Researcher: The target is an IreB family regulatory phosphoprotein from unclassified Lachnospiraceae. Its site spans helices and loops, and our starting design is a 91-residue minibinder.

Target: MASIDQTQFFKVEQERPLSASEILEIVYRANVEKGYDAVNQITGYLVSDDPTYITSHNDARKMVRRIERDEIIEELLLSYAKVKGWN

Starting binder: QASVAELLREVFRRGAELFRRRMEERAEQGEEEEDEEEDEDIAADYNDAAQDAARSIMEANGGSPEVIRRARRYQFEFHEYLKEIRRARRQ

Co-folded model of the target and the binder:
């Protein structure tokens, strides 16, 4: 009996929406690879709603268009609270 | 005399002037105003080029915390100006 092909499994999972954490990592790393100030560029985007802050490198700008800014801010705050032990 | 901060300000000012000209050229060539996503992609390319130039200046001259803070402000002003230009094309 043939086992389930894991490639088919990955194909289904690859169609799921990217999380805010995954998108943030892509965007941050794209800026760093270009030698840009990643924090400044992401902050500029979050404050202004202007995606031109985000480099096109590694499709980072397309990635930020796939998620709402409040979802990103929420992820950042939840992660910060966890690191600081506010819970 | 040109300080590092003045060189950085000039990079962003020059970039904004070049972007303005590029948008005027697109209008003269009959590009549709509804091509907003393409204008955004072009603006992002100008932002990348400005950041490349600013990085080179700071690598050659040093980027003190004050210089970095000023560069961040100039970049914010640059983005606001480019956004204003793009918005004017839509109207």
């Amino acid at each position: 009996m043939a086992s389930i092909d894991q490639t088919q499994f990955f194909k289904v999972e690859q169609e799921r929406p990217l999380s805010a954490s995954e998108i943030l990592e892509i965007v941050y790393r794209a800026n760093v690879e270009k030698g840009y100030d990643a924090v400044n560029q992401i902050t500029g985007y979050l404050v202004s709603d202007d995606p031109t802050y985000i480099t096109s490198h590694n499709d980072a700008r397309k990635m930020v268009r796939r998620i709402e800014r409040d979802e990103i801010i929420e992820e950042l705050l939840l992660s910060y609270a966890k690191v600081k032990g506010w819970n | 005399q040109a300080s590092v901060a003045e060189l950085l300000r000039e990079v962003f000012r020059r970039g904004a002037e070049l972007f303005r000209r590029r948008m005027e050229e697109r209008a003269e060539q009959g590009e549709e105003e509804e091509d907003e996503e393409e204008d955004e992609d072009i603006a992002a390319d100008y932002n990348d080029a400005a950041q490349d130039a600013a990085r080179s200046i700071m690598e050659a001259n040093g980027g003190s915390p004050e210089v970095i803070r000023r560069a961040r402000r100039y970049q914010f002003e640059f983005h606001e100006y480019l956004k204003e230009i793009r918005r004017a094309r839509r109207q």

Modeller: The structures and changes in binding discussed here are all computed, not measured. Binder helix 2 runs from target R61 and R65, past T52, to the loop around Y36. Helix 3 meets target D37, N40, Q41, D50, T52 and Y53. Each variant is built on the best design so far, the parent.

Researcher: Does the binder's F76I variant gain or lose affinity?

Modeller: Neither, in the prediction. Both side chains only graze target Y53 from helix 3, so the ring seems to add little here. The parent stays.

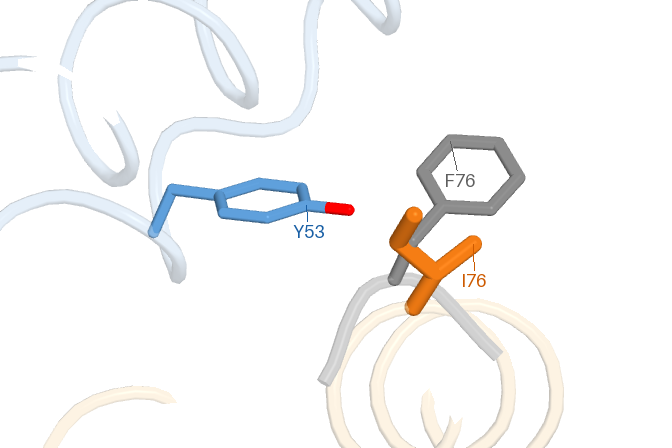
F76I beside target Y53, with the old side chain gray, the new one orange and target residues blue. Dashes in these pictures mark polar contacts in a single prediction; the text counts only contacts that most of the models share.

Researcher: Say whether Q75D/R86Y raises binding.

Modeller: It doesn't; predicted binding falls sharply. In the parent's helix 3, Q75 hydrogen-bonds to target Q41 and R86 forms a salt bridge with target D50. The variant cannot be placed reliably, and neither substitution can be blamed individually.

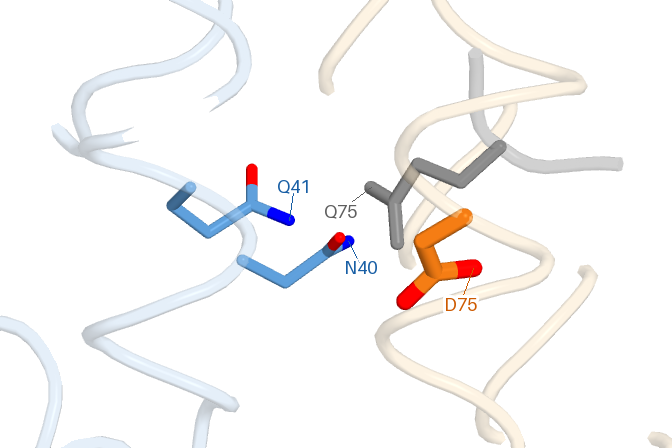
Q75D, overlaid on the parent's pose, with target N40 and Q41.

Researcher: After R86I alone, does the binder bind more or less avidly?

Modeller: Far less avidly, the prediction says, with no dependable binding arrangement. Isoleucine cannot pair with target D50, which suggests that salt bridge matters.

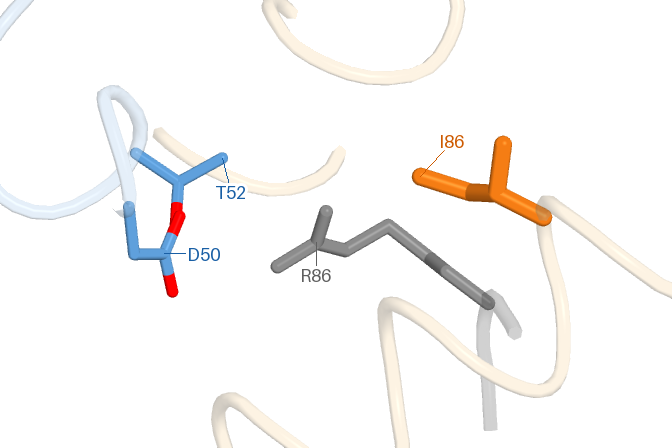
R86I with target D50 and T52.

Researcher: Does E40S/R86A make a better or worse binder?

Modeller: A much worse one, as modelled, and its placement is uncertain. Besides R86, it removes helix 2's E40, which rests against target P51 and pairs with target R65. Losing R86 could suffice, so the effect of E40S is unknown.

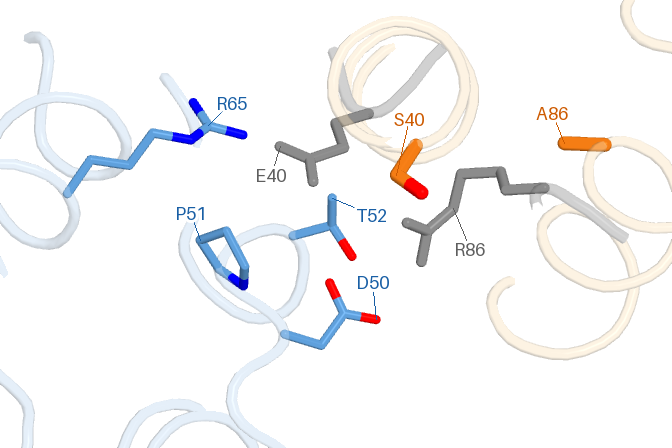
E40S/R86A with target D50, P51, T52 and R65.

Researcher: Does A43R gain or lose affinity?

Modeller: It loses predicted affinity. This helix 2 alanine sits against target T52. Arginine may be too bulky there, though no trustworthy structure of the complex emerges to show it.

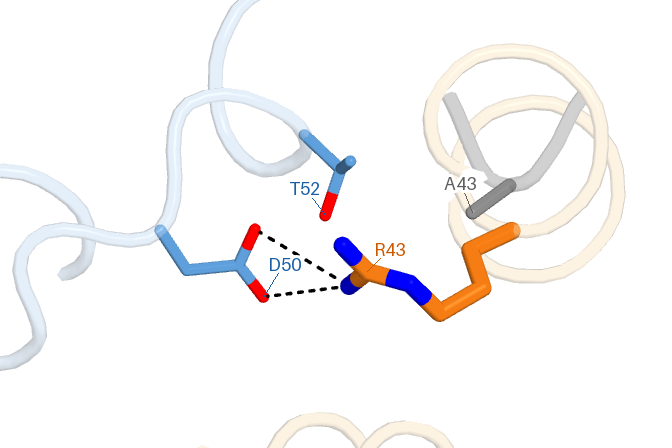
A43R with target D50 and T52.

Researcher: Does R72F raise binding?

Modeller: It doesn't; computed binding is about flat. Phenylalanine gives up helix 3's salt bridge to target D37 but still lies against target N40, so that bridge appears dispensable. The starting design remains the parent.

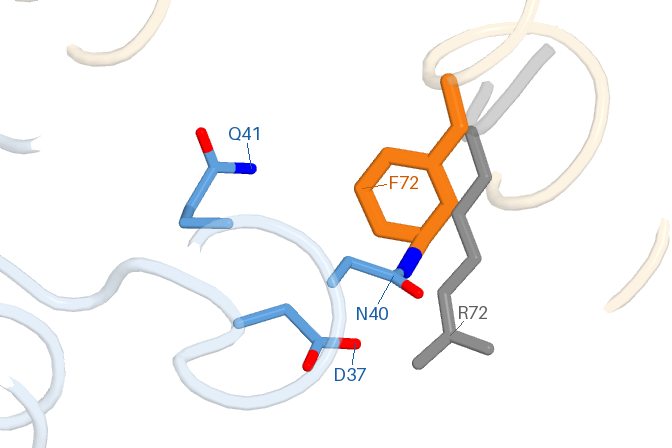
R72F with target D37, N40 and Q41.

Researcher: After Q75N, is binding more or less avid?

Modeller: Far more avid, by prediction, and this variant becomes the parent. The amide, one carbon shorter, hydrogen-bonds to target N40 instead of Q41. Binder F76 now nestles against target N40 and G44, and binder N47 gains a hydrogen bond to the backbone of target Y53. The shorter side chain may let the helices sit more snugly.

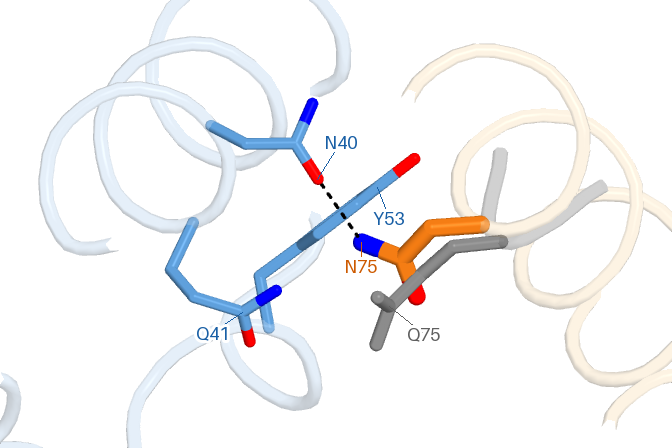
Q75N with target N40, Q41 and Y53.

Researcher: Does adding R86N make the binder better or worse?

Modeller: Much worse, as predicted. Asparagine finds no lasting partner in place of target D50. Binder Q51 also stops packing against target Q41, while N75 and F76 lose their contacts with target N40. The salt bridge may therefore steady the wider interface.

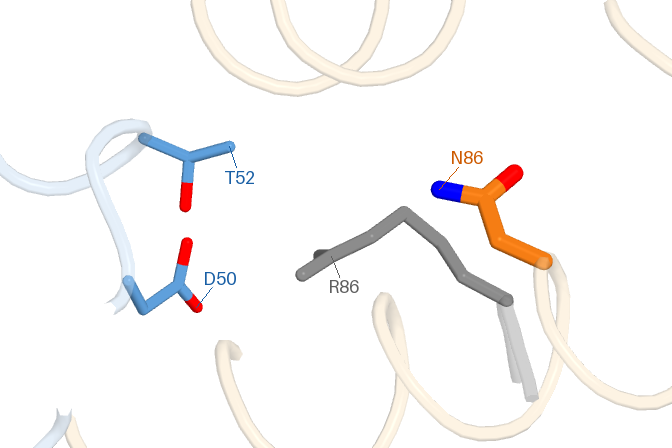
R86N with target D50 and T52.

Researcher: Does R86I gain or lose affinity on this parent?

Modeller: It again loses heavily in predicted affinity, leaving no convincing pose. N75 apparently cannot compensate for the missing charge opposite target D50.

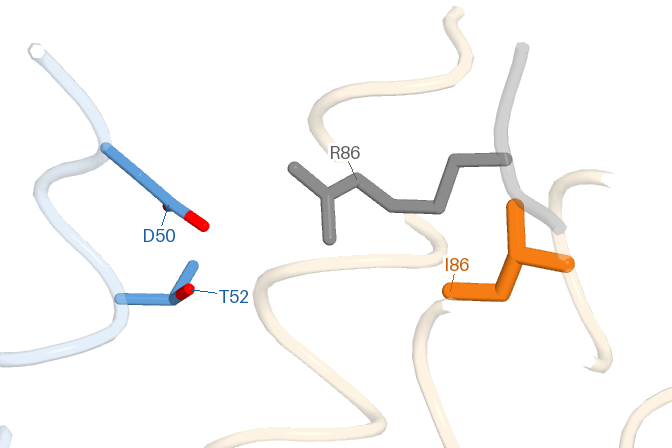
R86I with target D50 and T52.

Researcher: Say whether D41Y raises binding.

Modeller: It doesn't; modelled binding is roughly level, so the parent stays. Helix 2 trades salt bridges with target R61 and R65 for tyrosine packing against R61, and binder E40 slips off target T52. Either the packing compensates or those bridges contribute little.

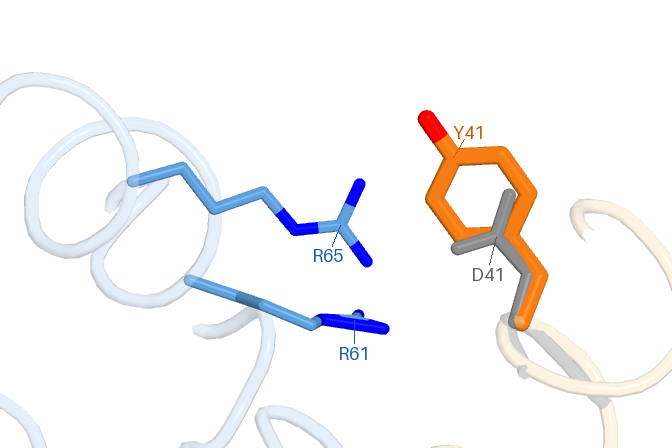
D41Y with target R61 and R65.

Researcher: After R55E/F76L, does it bind more or less avidly?

Modeller: Much less avidly, in the prediction, with no reliable docking. In the parent, helix 2's R55 hydrogen-bonds to the backbone of target K34 and leans on target G35, while F76 touches target N40, G44 and Y53. Charge reversal, ring loss or both could be responsible.

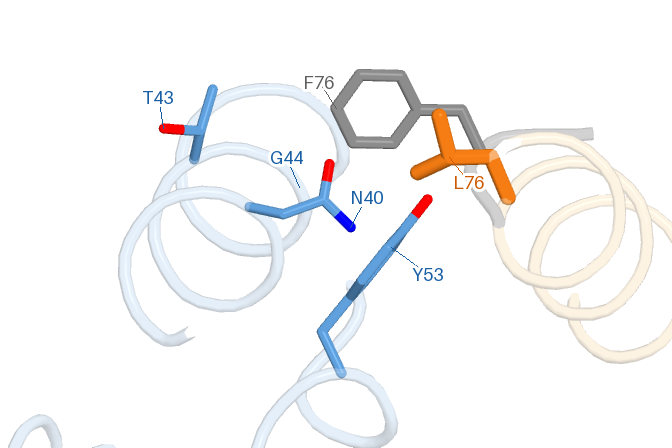
F76L with target N40, T43, G44 and Y53.

Researcher: Is the D52A/I68Q variant a better or worse binder?

Modeller: A far worse one, as computed. Helix 2's D52 hydrogen-bonds to target Y36 and packs against it, whereas alanine scarcely reaches it. Helix 3's I68 only brushes target D37, and glutamine holds no contact. I suspect D52A, but the substitutions aren't separated.

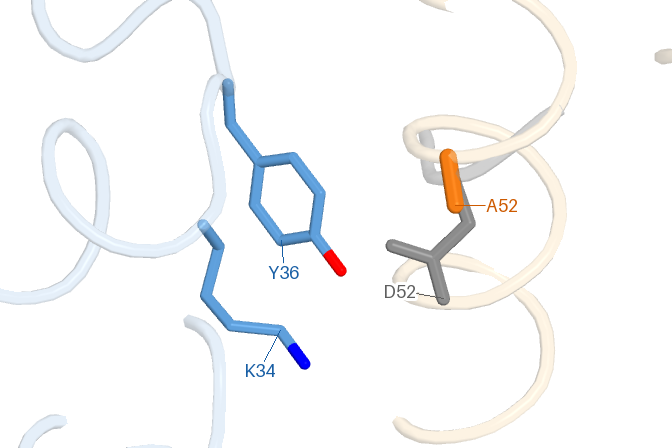
D52A with target K34 and Y36.

Researcher: Does D41N gain or lose affinity?

Modeller: Neither, by prediction, and it isn't kept. Asparagine loses both salt bridges and merely skims target R61. Together with D41Y, this suggests the charge at binder position 41 is optional.

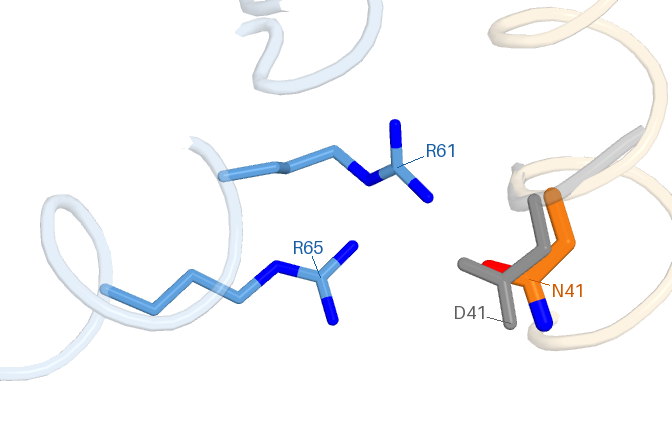
D41N with target R61 and R65.

Researcher: Does R55D raise binding?

Modeller: It doesn't; expected binding drops steeply, and the pose is unresolved. Aspartate lacks arginine's reach and cannot donate a hydrogen bond to the backbone of target K34. That may explain this loss, and perhaps the one with R55E/F76L.

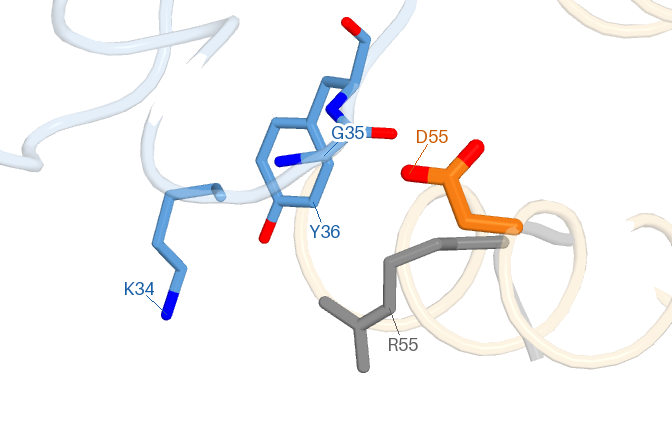
R55D, overlaid on the parent's pose, with target K34, G35 and Y36.

Researcher: After D41I/Q51M, is binding more or less avid?

Modeller: Far less avid, as modelled. Isoleucine loses hold of target R61 and R65, while methionine, also on helix 2, keeps glutamine's packing against target Y36 and Q41. Binder N75 gains a hydrogen bond to target Q41, but E40 leaves target T52 and F76 leaves target N40 and G44. The interface seems to shift, and either substitution could be the cause.

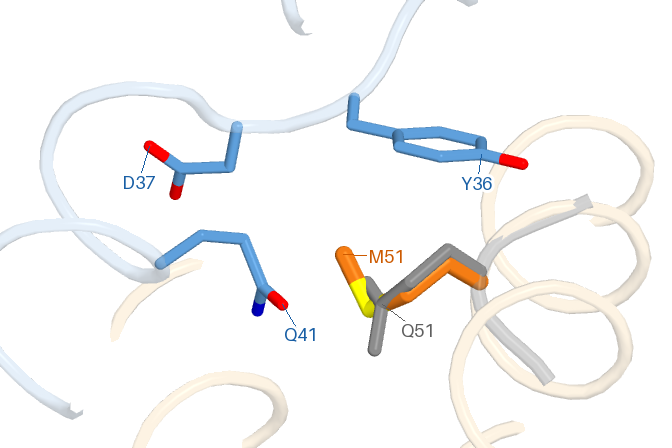
Q51M with target Y36, D37 and Q41.

Researcher: Does D48E make a better or worse binder?

Modeller: Neither; predicted binding stays comparable, and the parent is unchanged. This helix 2 aspartate hydrogen-bonds to target T55 and, through its backbone, target Y36. Glutamate keeps both partners and reaches the backbone of target S56, while binder E37 settles against target R65. The added contacts bring no evident benefit.

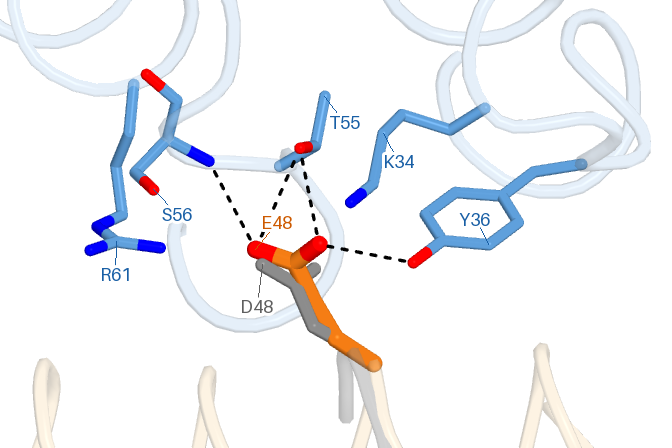
D48E with target K34, Y36, T55, S56 and R61.

Researcher: Does A44G/Q51L gain or lose affinity?

Modeller: It gains predicted affinity and becomes the parent. Helix 2's A44 packs against target T52 and R61; glycine instead makes a backbone hydrogen bond to R61. That arginine also gains a bond to binder D41's backbone and a salt bridge with binder D45, perhaps because removing the methyl makes room. Leucine keeps glutamine's contacts with target Y36 and Q41, and its nonpolar surface may suit the tyrosine ring. Meanwhile, binder N75 loses its bond to target N40, and F76 lifts off target N40 and G44. Neither substitution can take the credit alone.

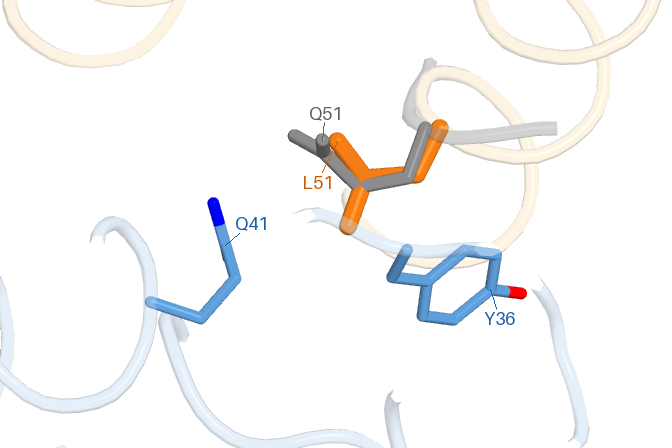
Q51L with target Y36 and Q41.

Researcher: Which design comes out best overall?

Modeller: The one carrying A44G/Q51L/Q75N. It is predicted to bind far better than the start, with a confidently modelled interface.

Its sequence: QASVAELLREVFRRGAELFRRRMEERAEQGEEEEDEEEDEDIAGDYNDAALDAARSIMEANGGSPEVIRRARRYNFEFHEYLKEIRRARRQ

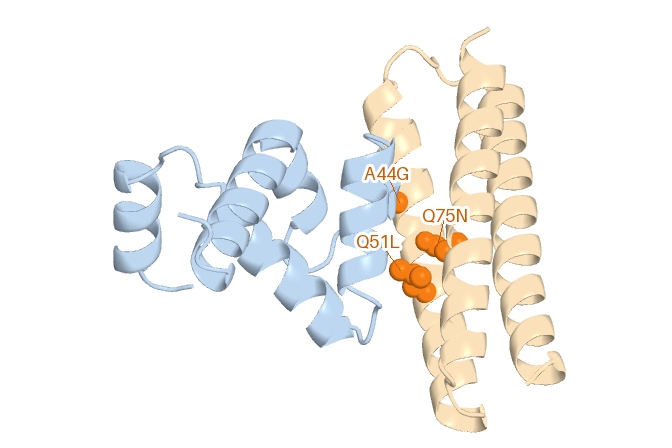
The final complex, with the target pale blue, the binder pale orange and the A44G/Q51L/Q75N positions as orange spheres.

Researcher: What does this target want from a binder?

Modeller: The predictions favor arginine at binder position 86, opposite target D50, and at 55, against the backbone of target K34. They prefer asparagine to glutamine at 75, although its partner varies: in the final design it bonds to target Q41. Glycine at 44 and leucine at 51 are favored as a pair. Keeping binder A43 small beside target T52 looks prudent, as, less certainly, does keeping D52 beside target Y36.

Binder positions 41, 48, 72 and 76 tolerate the single substitutions tried, though that evidence for 72 and 76 predates Q75N. The predictions argue against replacing R86 with a neutral residue, making 55 acidic, putting arginine at 43, or combining D41I with Q51M.